A minibinder against a DUF2846 domain

A phenylalanine stands out on a short helix of the target, a DUF2846 domain-containing protein from Cytophagales. With a leucine and two tyrosines, it forms an oily, aromatic patch that a 67-residue minibinder faces. Every structure and every change in binding described here is computed, and none is measured.

Target sequence: MKNKPIRKLFLIVIIFSLFSCERRKSLYIYISNESYDQKEVPINVFIDDSLYIEDTIHFSIVSNNFDSYVFKIDNGDHEVKVVTDNLIEIKEIDFPKENYLTILYRYKLLGQEGREFYKNLYGKDHGYDTVLNPKQILIGIEENQDHVMY

Starting binder: PIDEERFRALGLDYDEFRRYFEENKDSMPPLVDENGRPIKNLSPEQKELFEFLIAMDFVEYVKERAQ

Predicted complex (target, then binder):
Amino acid sequence: MKNKPIRKLFLIVIIFSLFSCERRKSLYIYISNESYDQKEVPINVFIDDSLYIEDTIHFSIVSNNFDSYVFKIDNGDHEVKVVTDNLIEIKEIDFPKENYLTILYRYKLLGQEGREFYKNLYGKDHGYDTVLNPKQILIGIEENQDHVMY
Amino acid sequence: PIDEERFRALGLDYDEFRRYFEENKDSMPPLVDENGRPIKNLSPEQKELFEFLIAMDFVEYVKERAQ
Repeated sequence: MKNKPIRKLFLIVIIFSLFSCERRKSLYIYISNESYDQKEVPINVFIDDSLYIEDTIHFSIVSNNFDSYVFKIDNGDHEVKVVTDNLIEIKEIDFPKENYLTILYRYKLLGQEGREFYKNLYGKDHGYDTVLNPKQILIGIEENQDHVMY
Repeated sequence: PIDEERFRALGLDYDEFRRYFEENKDSMPPLVDENGRPIKNLSPEQKELFEFLIAMDFVEYVKERAQ
């Protein structure tokens, strides 16, 4: 009888140790405000309905200027929800396979100055509306990335 | 495409813009359709819009540098 309780305890310890040996990778999230006509955008990021990021992202004239965030989350499927003003964008990820997210906010209008600039560059009026980019959230997903310093 | 003579008439460096375009074109958000999906094969008008967006970005870059 002594060996049976010891074997069960040993199996429980082995199973627990195997779970403890599963190291969680990091989820990397990068956010850029690429909106020429909204210089500051409030952005909330939820993972499985929990708030992970609440920030105001400033427009930068330097391309690829991202604010960076790093989190530990459980392995498996997750719902990532991005909210900006009245916009909502949702993506599913399979973590840790998909561990690198880029979030881009775009909004650009073509005012009178922009119409004149276009005409000066191309020698013609453009055939587009006054909205070059409607307000939108773009979520890019990449696999198995380590942290990359910006 | 952008007219080089017109570009220079604005006091802008066309060769610098061409380098800026090549360095930044893959970093720009893709143009999207009405469903928010990336457009893989841009029409001539869409290519012109994309070039124009980078030109606007370049002008802001030049203005910031000059300060």

Each trial makes two substitutions in the current lead, initially this starting design, and is compared with it. Substituted residues belong to the binder, and the partners they touch belong to the target.

Trial 1 makes E23R/P38F at two positions with no lasting target contact. The ranking is essentially unchanged, and neither is kept. Phe38 reaches the target's Thr102, Gly140 and Glu142, but the binder's Pro30 and Leu53 lose contacts, perhaps cancelling the gain.

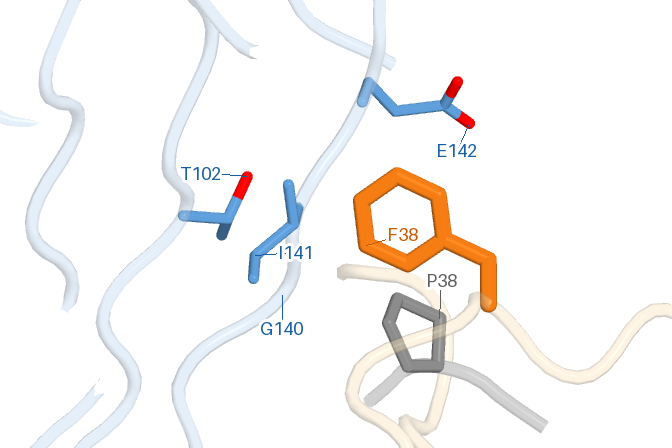
P38F near target Thr102, Gly140 and Glu142, with the old side chain gray, the new one orange and target residues blue. Each close-up shows one of several predicted models, with close polar atoms joined by dashes; the text goes by what most predictions agree on, which may be fewer bonds.

Trial 2 is L53I/Y61P. In the binder's third helix, Leu53 rests against Lys108 and Tyr61 grazes Ile61. The pair ranks lower and is dropped. The model cannot place this variant reliably, though proline, lacking a backbone NH, may disrupt the helix.

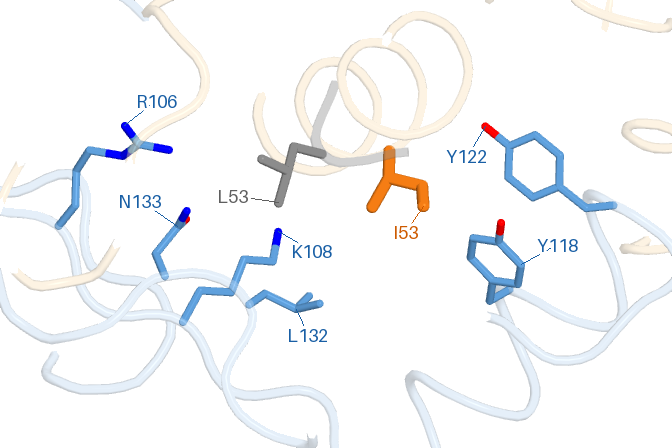
L53I overlaid on the earlier pose, near target Lys108 and Leu132.

In trial 3, R6K/E51A, Arg6 lies along Asn120, Leu121 and Gly123, while Glu51 hydrogen-bonds to Tyr122. The calculation disfavors the change. The pose is uncertain; alanine cannot make that side-chain bond, but the shorter lysine could also contribute.

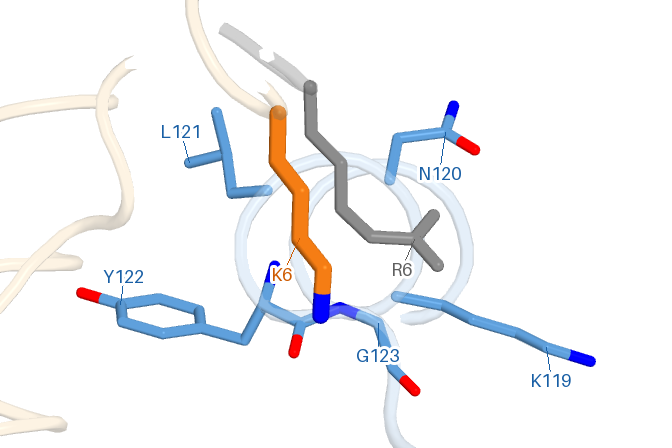
R6K overlaid on the earlier pose, beside target Asn120, Leu121 and Gly123.

Trial 4, E45D/L49I, alters two neighbors of the target's Tyr128: Glu45 bonds to it through the backbone, and Leu49 leans on it. Predicted binding stays about level, and the lead stands. Both substitutions are conservative, but the pose is too doubtful to interpret.

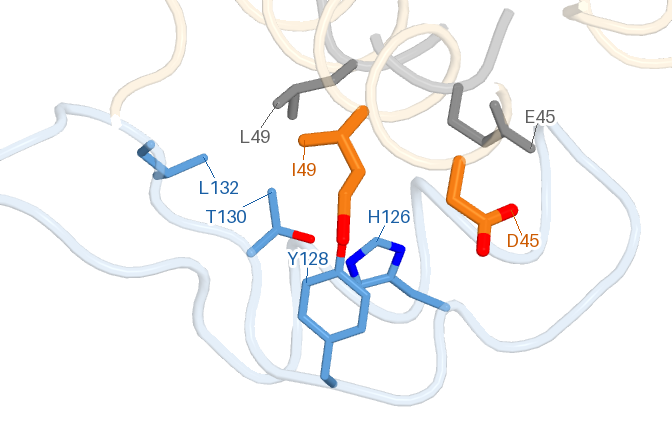
E45D and L49I near target Tyr128 and Leu132.

Trial 5 tries P30I/D57L. Pro30's backbone bonds to Arg106, and Asp57 touches and hydrogen-bonds to Tyr36. The variant ranks about the same and is not adopted. Neither new residue holds a contact, suggesting that the starting design depends little on those bonds.

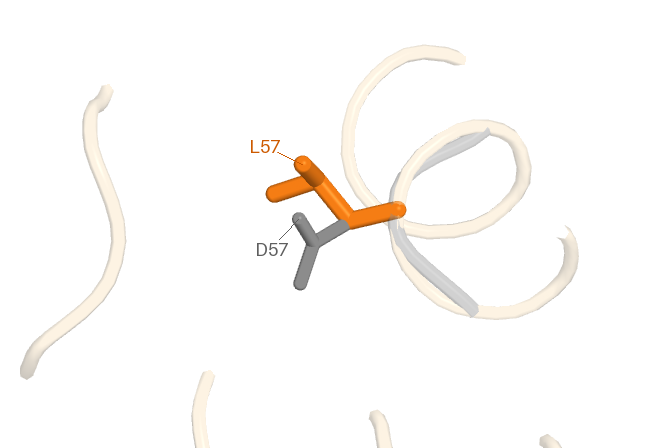
D57L, with no target residue close enough to draw.

Trial 6 combines P1M/P38F. Pro1 only brushes Tyr122, and Pro38 has no regular partner. This is predicted to boost binding, and it becomes the current lead. The contacts do not explain why: Met1 also just brushes Tyr122, and Phe38 finds no steady partner in this pose.

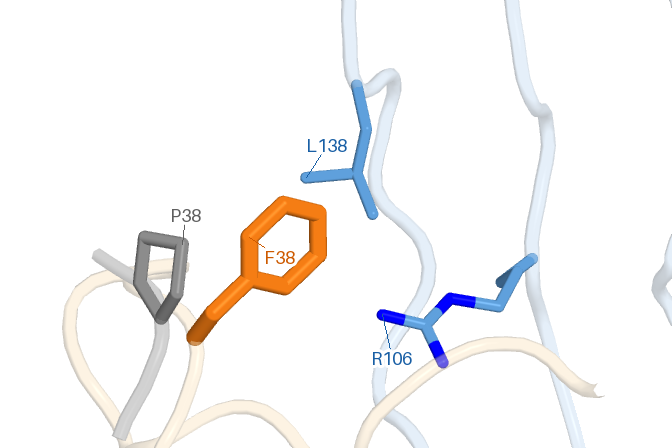
P38F with target Arg106 and Leu138.

Trial 7, M28R/P29Y, changes the binder's long loop, where Met28 skims Tyr36 and Pro29 sits against Glu34 and Arg106. The pair ranks far higher and is carried forward. Arg28 hydrogen-bonds to the backbone of Ser60, and Tyr29 uses its own backbone to bond with Glu34 and Arg106. Further along, the binder's Pro30, Val32 and Gly36 engage the target's Leu104, Gly140 and Ile141, respectively. Replacing proline frees a backbone NH and may help the loop settle against the target's strands, although Arg28 may share the credit.

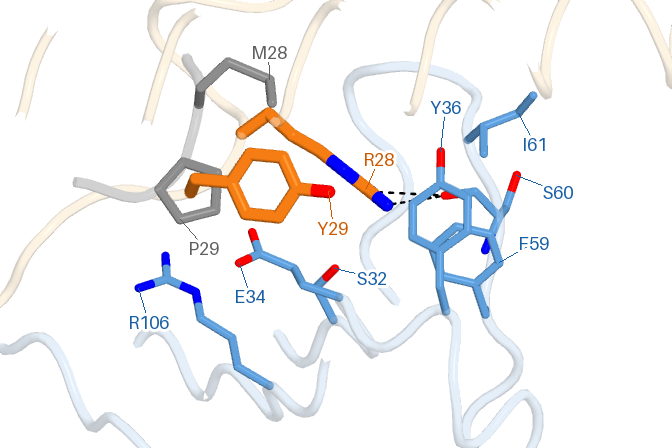
M28R and P29Y near target Glu34, Ser60 and Arg106.

In trial 8, N24S/N35E, Asn24 contacts Ser63, while Asn35 lies at the fringe of Lys91 and Ile141. The result is computed to be unfavorable and is set aside. The shorter Ser24 scarcely reaches Ser63, and the binder's Arg37 loses a bond to the Ile141 backbone, so the loop may sit less snugly.

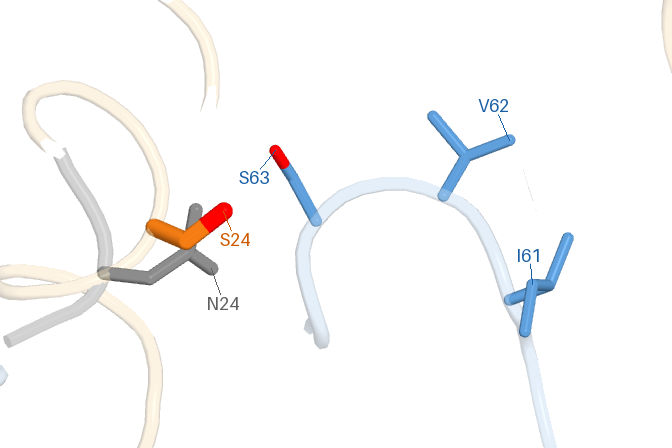
N24S beside target Ile61, Val62 and Ser63.

Trial 9 is Y29P/F38A. Tyr29 bonds to Glu34 and Arg106, and in the current lead Phe38 covers Thr102, Gly140 and Glu142. The change is predicted to diminish binding sharply. No dependable pose emerges, but removing both rings plausibly loosens the loop at two points.

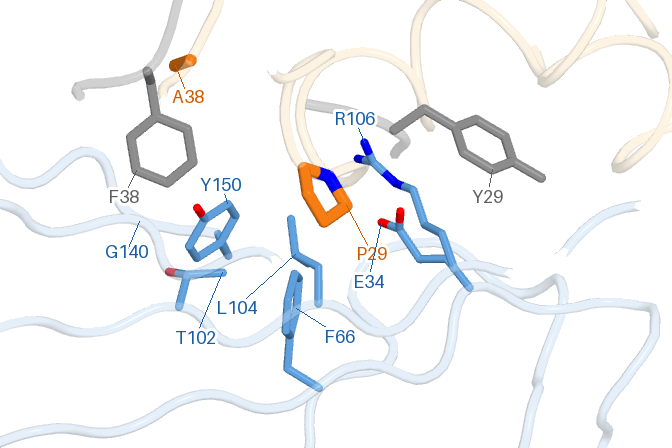
Y29P and F38A overlaid on the earlier pose, near target Glu34, Thr102, Arg106 and Gly140.

Trial 10, F7L/Y29P, replaces the same tyrosine along with Phe7, which rests on Leu121. It ranks lower. The pose shifts, Leu7 hardly reaches Leu121, and Pro29 meets Phe66 instead of its predecessor's partners. The binder's Arg28 and Pro30 also lose their hydrogen bonds, suggesting that the loop's contacts depend on one another.

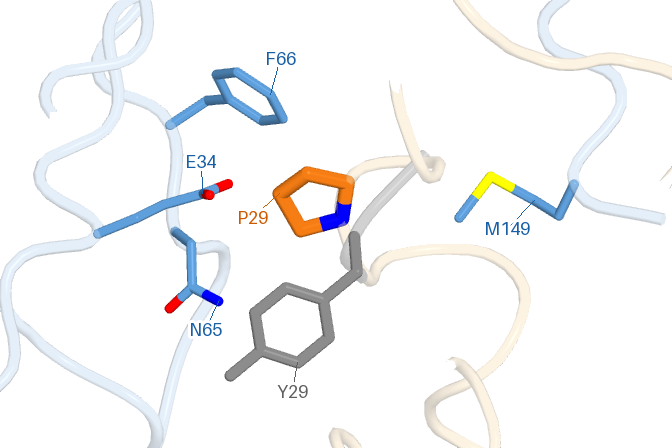
Y29P near target Glu34 and Phe66.

Trial 11, Y29P/V32L, again replaces Tyr29, this time with Val32, which lies over Gly140. The calculation strongly disfavors it. Leu32 still meets Gly140, and Pro29 touches Glu34, Phe66 and Leu104, but the hydrogen bonds from binder positions 28 to 30 disappear. Proline is the likely common cause in these three trials, though it is never tested alone.

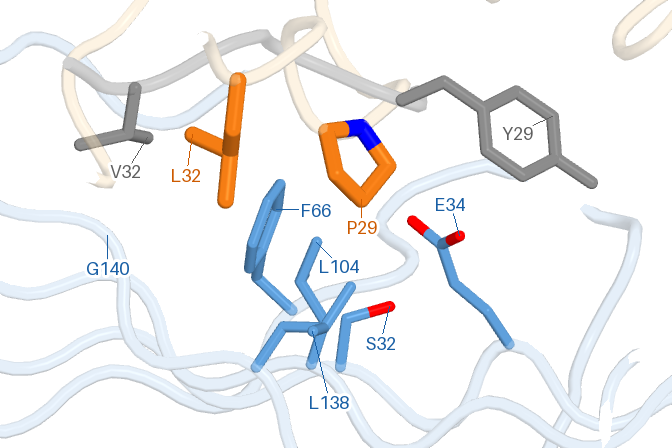
Y29P and V32L near target Glu34, Phe66, Leu104 and Gly140.

Trial 12 makes L12V/A55T at two residues touching Phe117, the target's helical phenylalanine. The variant ranks far lower, with an unreliable pose. Valine shortens a hydrophobic contact and threonine adds polar bulk within a helix, so either might spoil the fit around the ring.

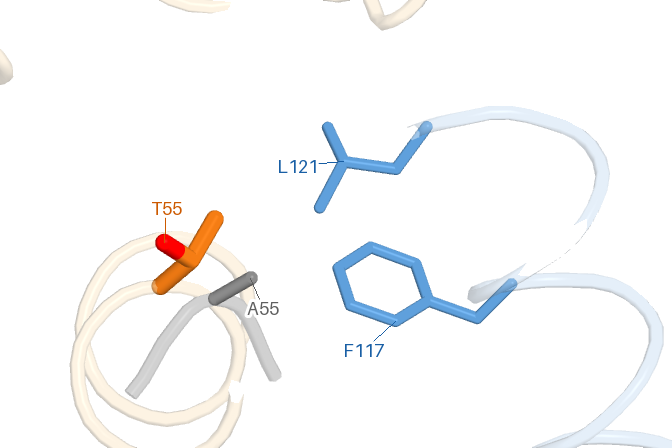
A55T beside target Phe117 and Leu121.

In trial 13, Y29F/E51K, Tyr29 starts out bonded to Glu34 and Arg106, and Glu51 to Tyr122. The pair is computed to be strongly unfavorable. Both new residues retain only glancing contact, and the binder's Glu48 loses its Tyr118 hydrogen bond and Lys124 salt bridge while gaining a bond to Tyr122. The charge reversal may disturb this polar cluster. Phenylalanine has a backbone NH too, so the tyrosine side chain may also help position the loop.

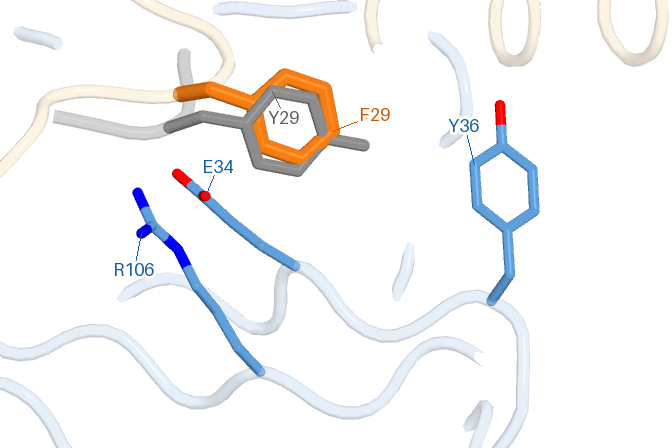
Y29F near target Glu34, Tyr36 and Arg106.

Trial 14 is R6T/G36V. Arg6 now lightly skirts Lys119 through Gly123, and Gly36 pairs backbone to backbone with Ile141. A large drop in binding is predicted. The pose is unresolved, but valine may be unable to adopt the backbone shape that glycine allows.

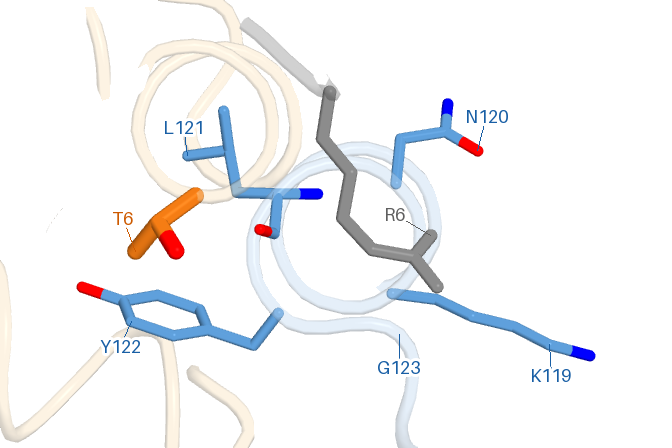
R6T overlaid on the earlier pose, beside target Lys119 through Gly123.

Trial 15 tries L10F/D57G. Leu10 nestles against Phe117, Asn120 and Leu121, while Asp57 is only marginally near Tyr36 and Ile61. The calculation heavily disfavors the pair and yields no trustworthy pose. A larger ring could crowd the patch, and glycine could weaken the binder's helix.

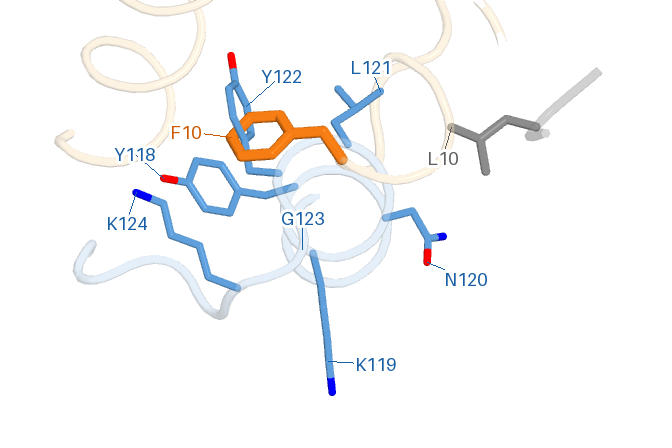
L10F overlaid on the earlier pose, near target Asn120 and Leu121.

In trial 16, M56I/E64Q, Met56 contacts Lys108, Leu110 and Phe117, and Glu64 grazes Ile61. This is predicted to boost binding greatly and becomes the current lead. Ile56 keeps Lys108 and Phe117 and trades Leu110 for Tyr36, while Gln64 stays peripheral. A compact, branched hydrophobe may fit better than flexible methionine, though removing the charge at position 64 could also help.

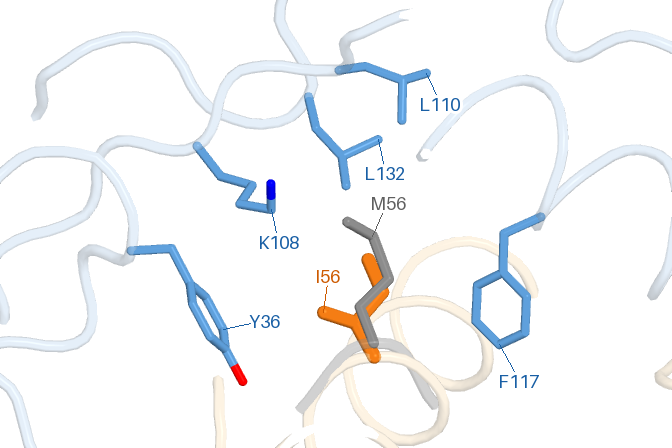
M56I among target Tyr36, Lys108, Leu110 and Phe117.

Trial 17 makes F52Y/I56A. Phe52 is surrounded by Leu110, Phe117, Tyr118, Leu121, Tyr122 and Leu132, and Ile56 touches Tyr36, Lys108 and Phe117. The variant ranks much lower and is discarded. Tyr52 keeps most neighbors and adds a hydrogen bond to the Gly114 backbone, but Ala56 makes little contact and the binder's loop loses bonds to Ser60 and Glu34. The new bond apparently cannot offset the lost packing or the cost of burying a hydroxyl.

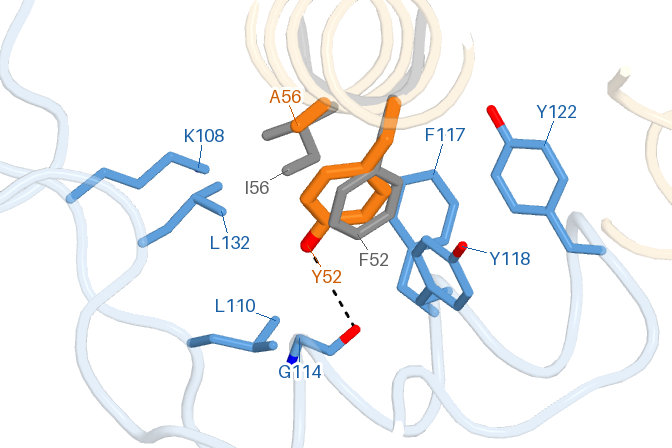
F52Y and I56A near target Lys108, Gly114, Phe117 and Tyr118.

The best design overall is the lead from trial 16, carrying P1M/M28R/P29Y/P38F/M56I/E64Q. It ranks far above the start, and its interface is predicted with confidence.

Final binder: MIDEERFRALGLDYDEFRRYFEENKDSRYPLVDENGRFIKNLSPEQKELFEFLIAIDFVEYVKQRAQ

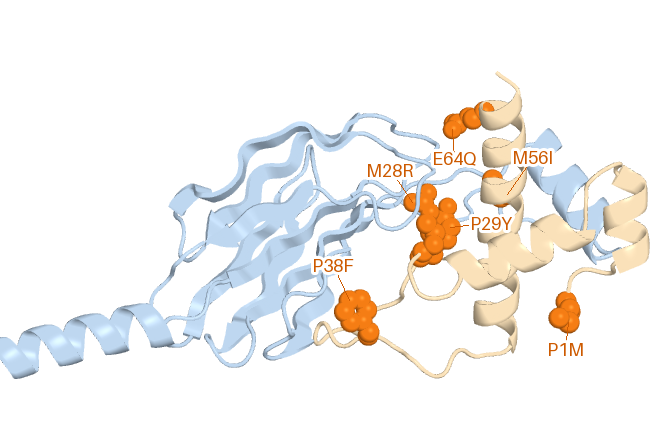
The final complex, with the target pale blue, the binder pale orange and substituted side chains as orange spheres.

The predictions favor a binder that holds two surfaces. Around the target's Phe117 and Leu121, they favor closely fitted hydrophobic side chains: binder Phe7, Leu10, Phe52, Ala55 and Ile56. At the rim, the binder's acidic Glu48 and Glu51 suit the target's Tyr118, Tyr122 and Lys124. Along the target's strands and nearby loops, they favor a binder loop that offers hydrogen bonds through Arg28, the Tyr29 backbone and flexible Gly36, with an aromatic ring at position 38.

Since substitutions come in pairs, single-position lessons remain inferences. The predictions argue against proline at binder position 29 and, more tentatively, against losing the acid at 51, adding bulk at 10 or 36, adding polarity at 52 or 55, and shrinking 56 to alanine.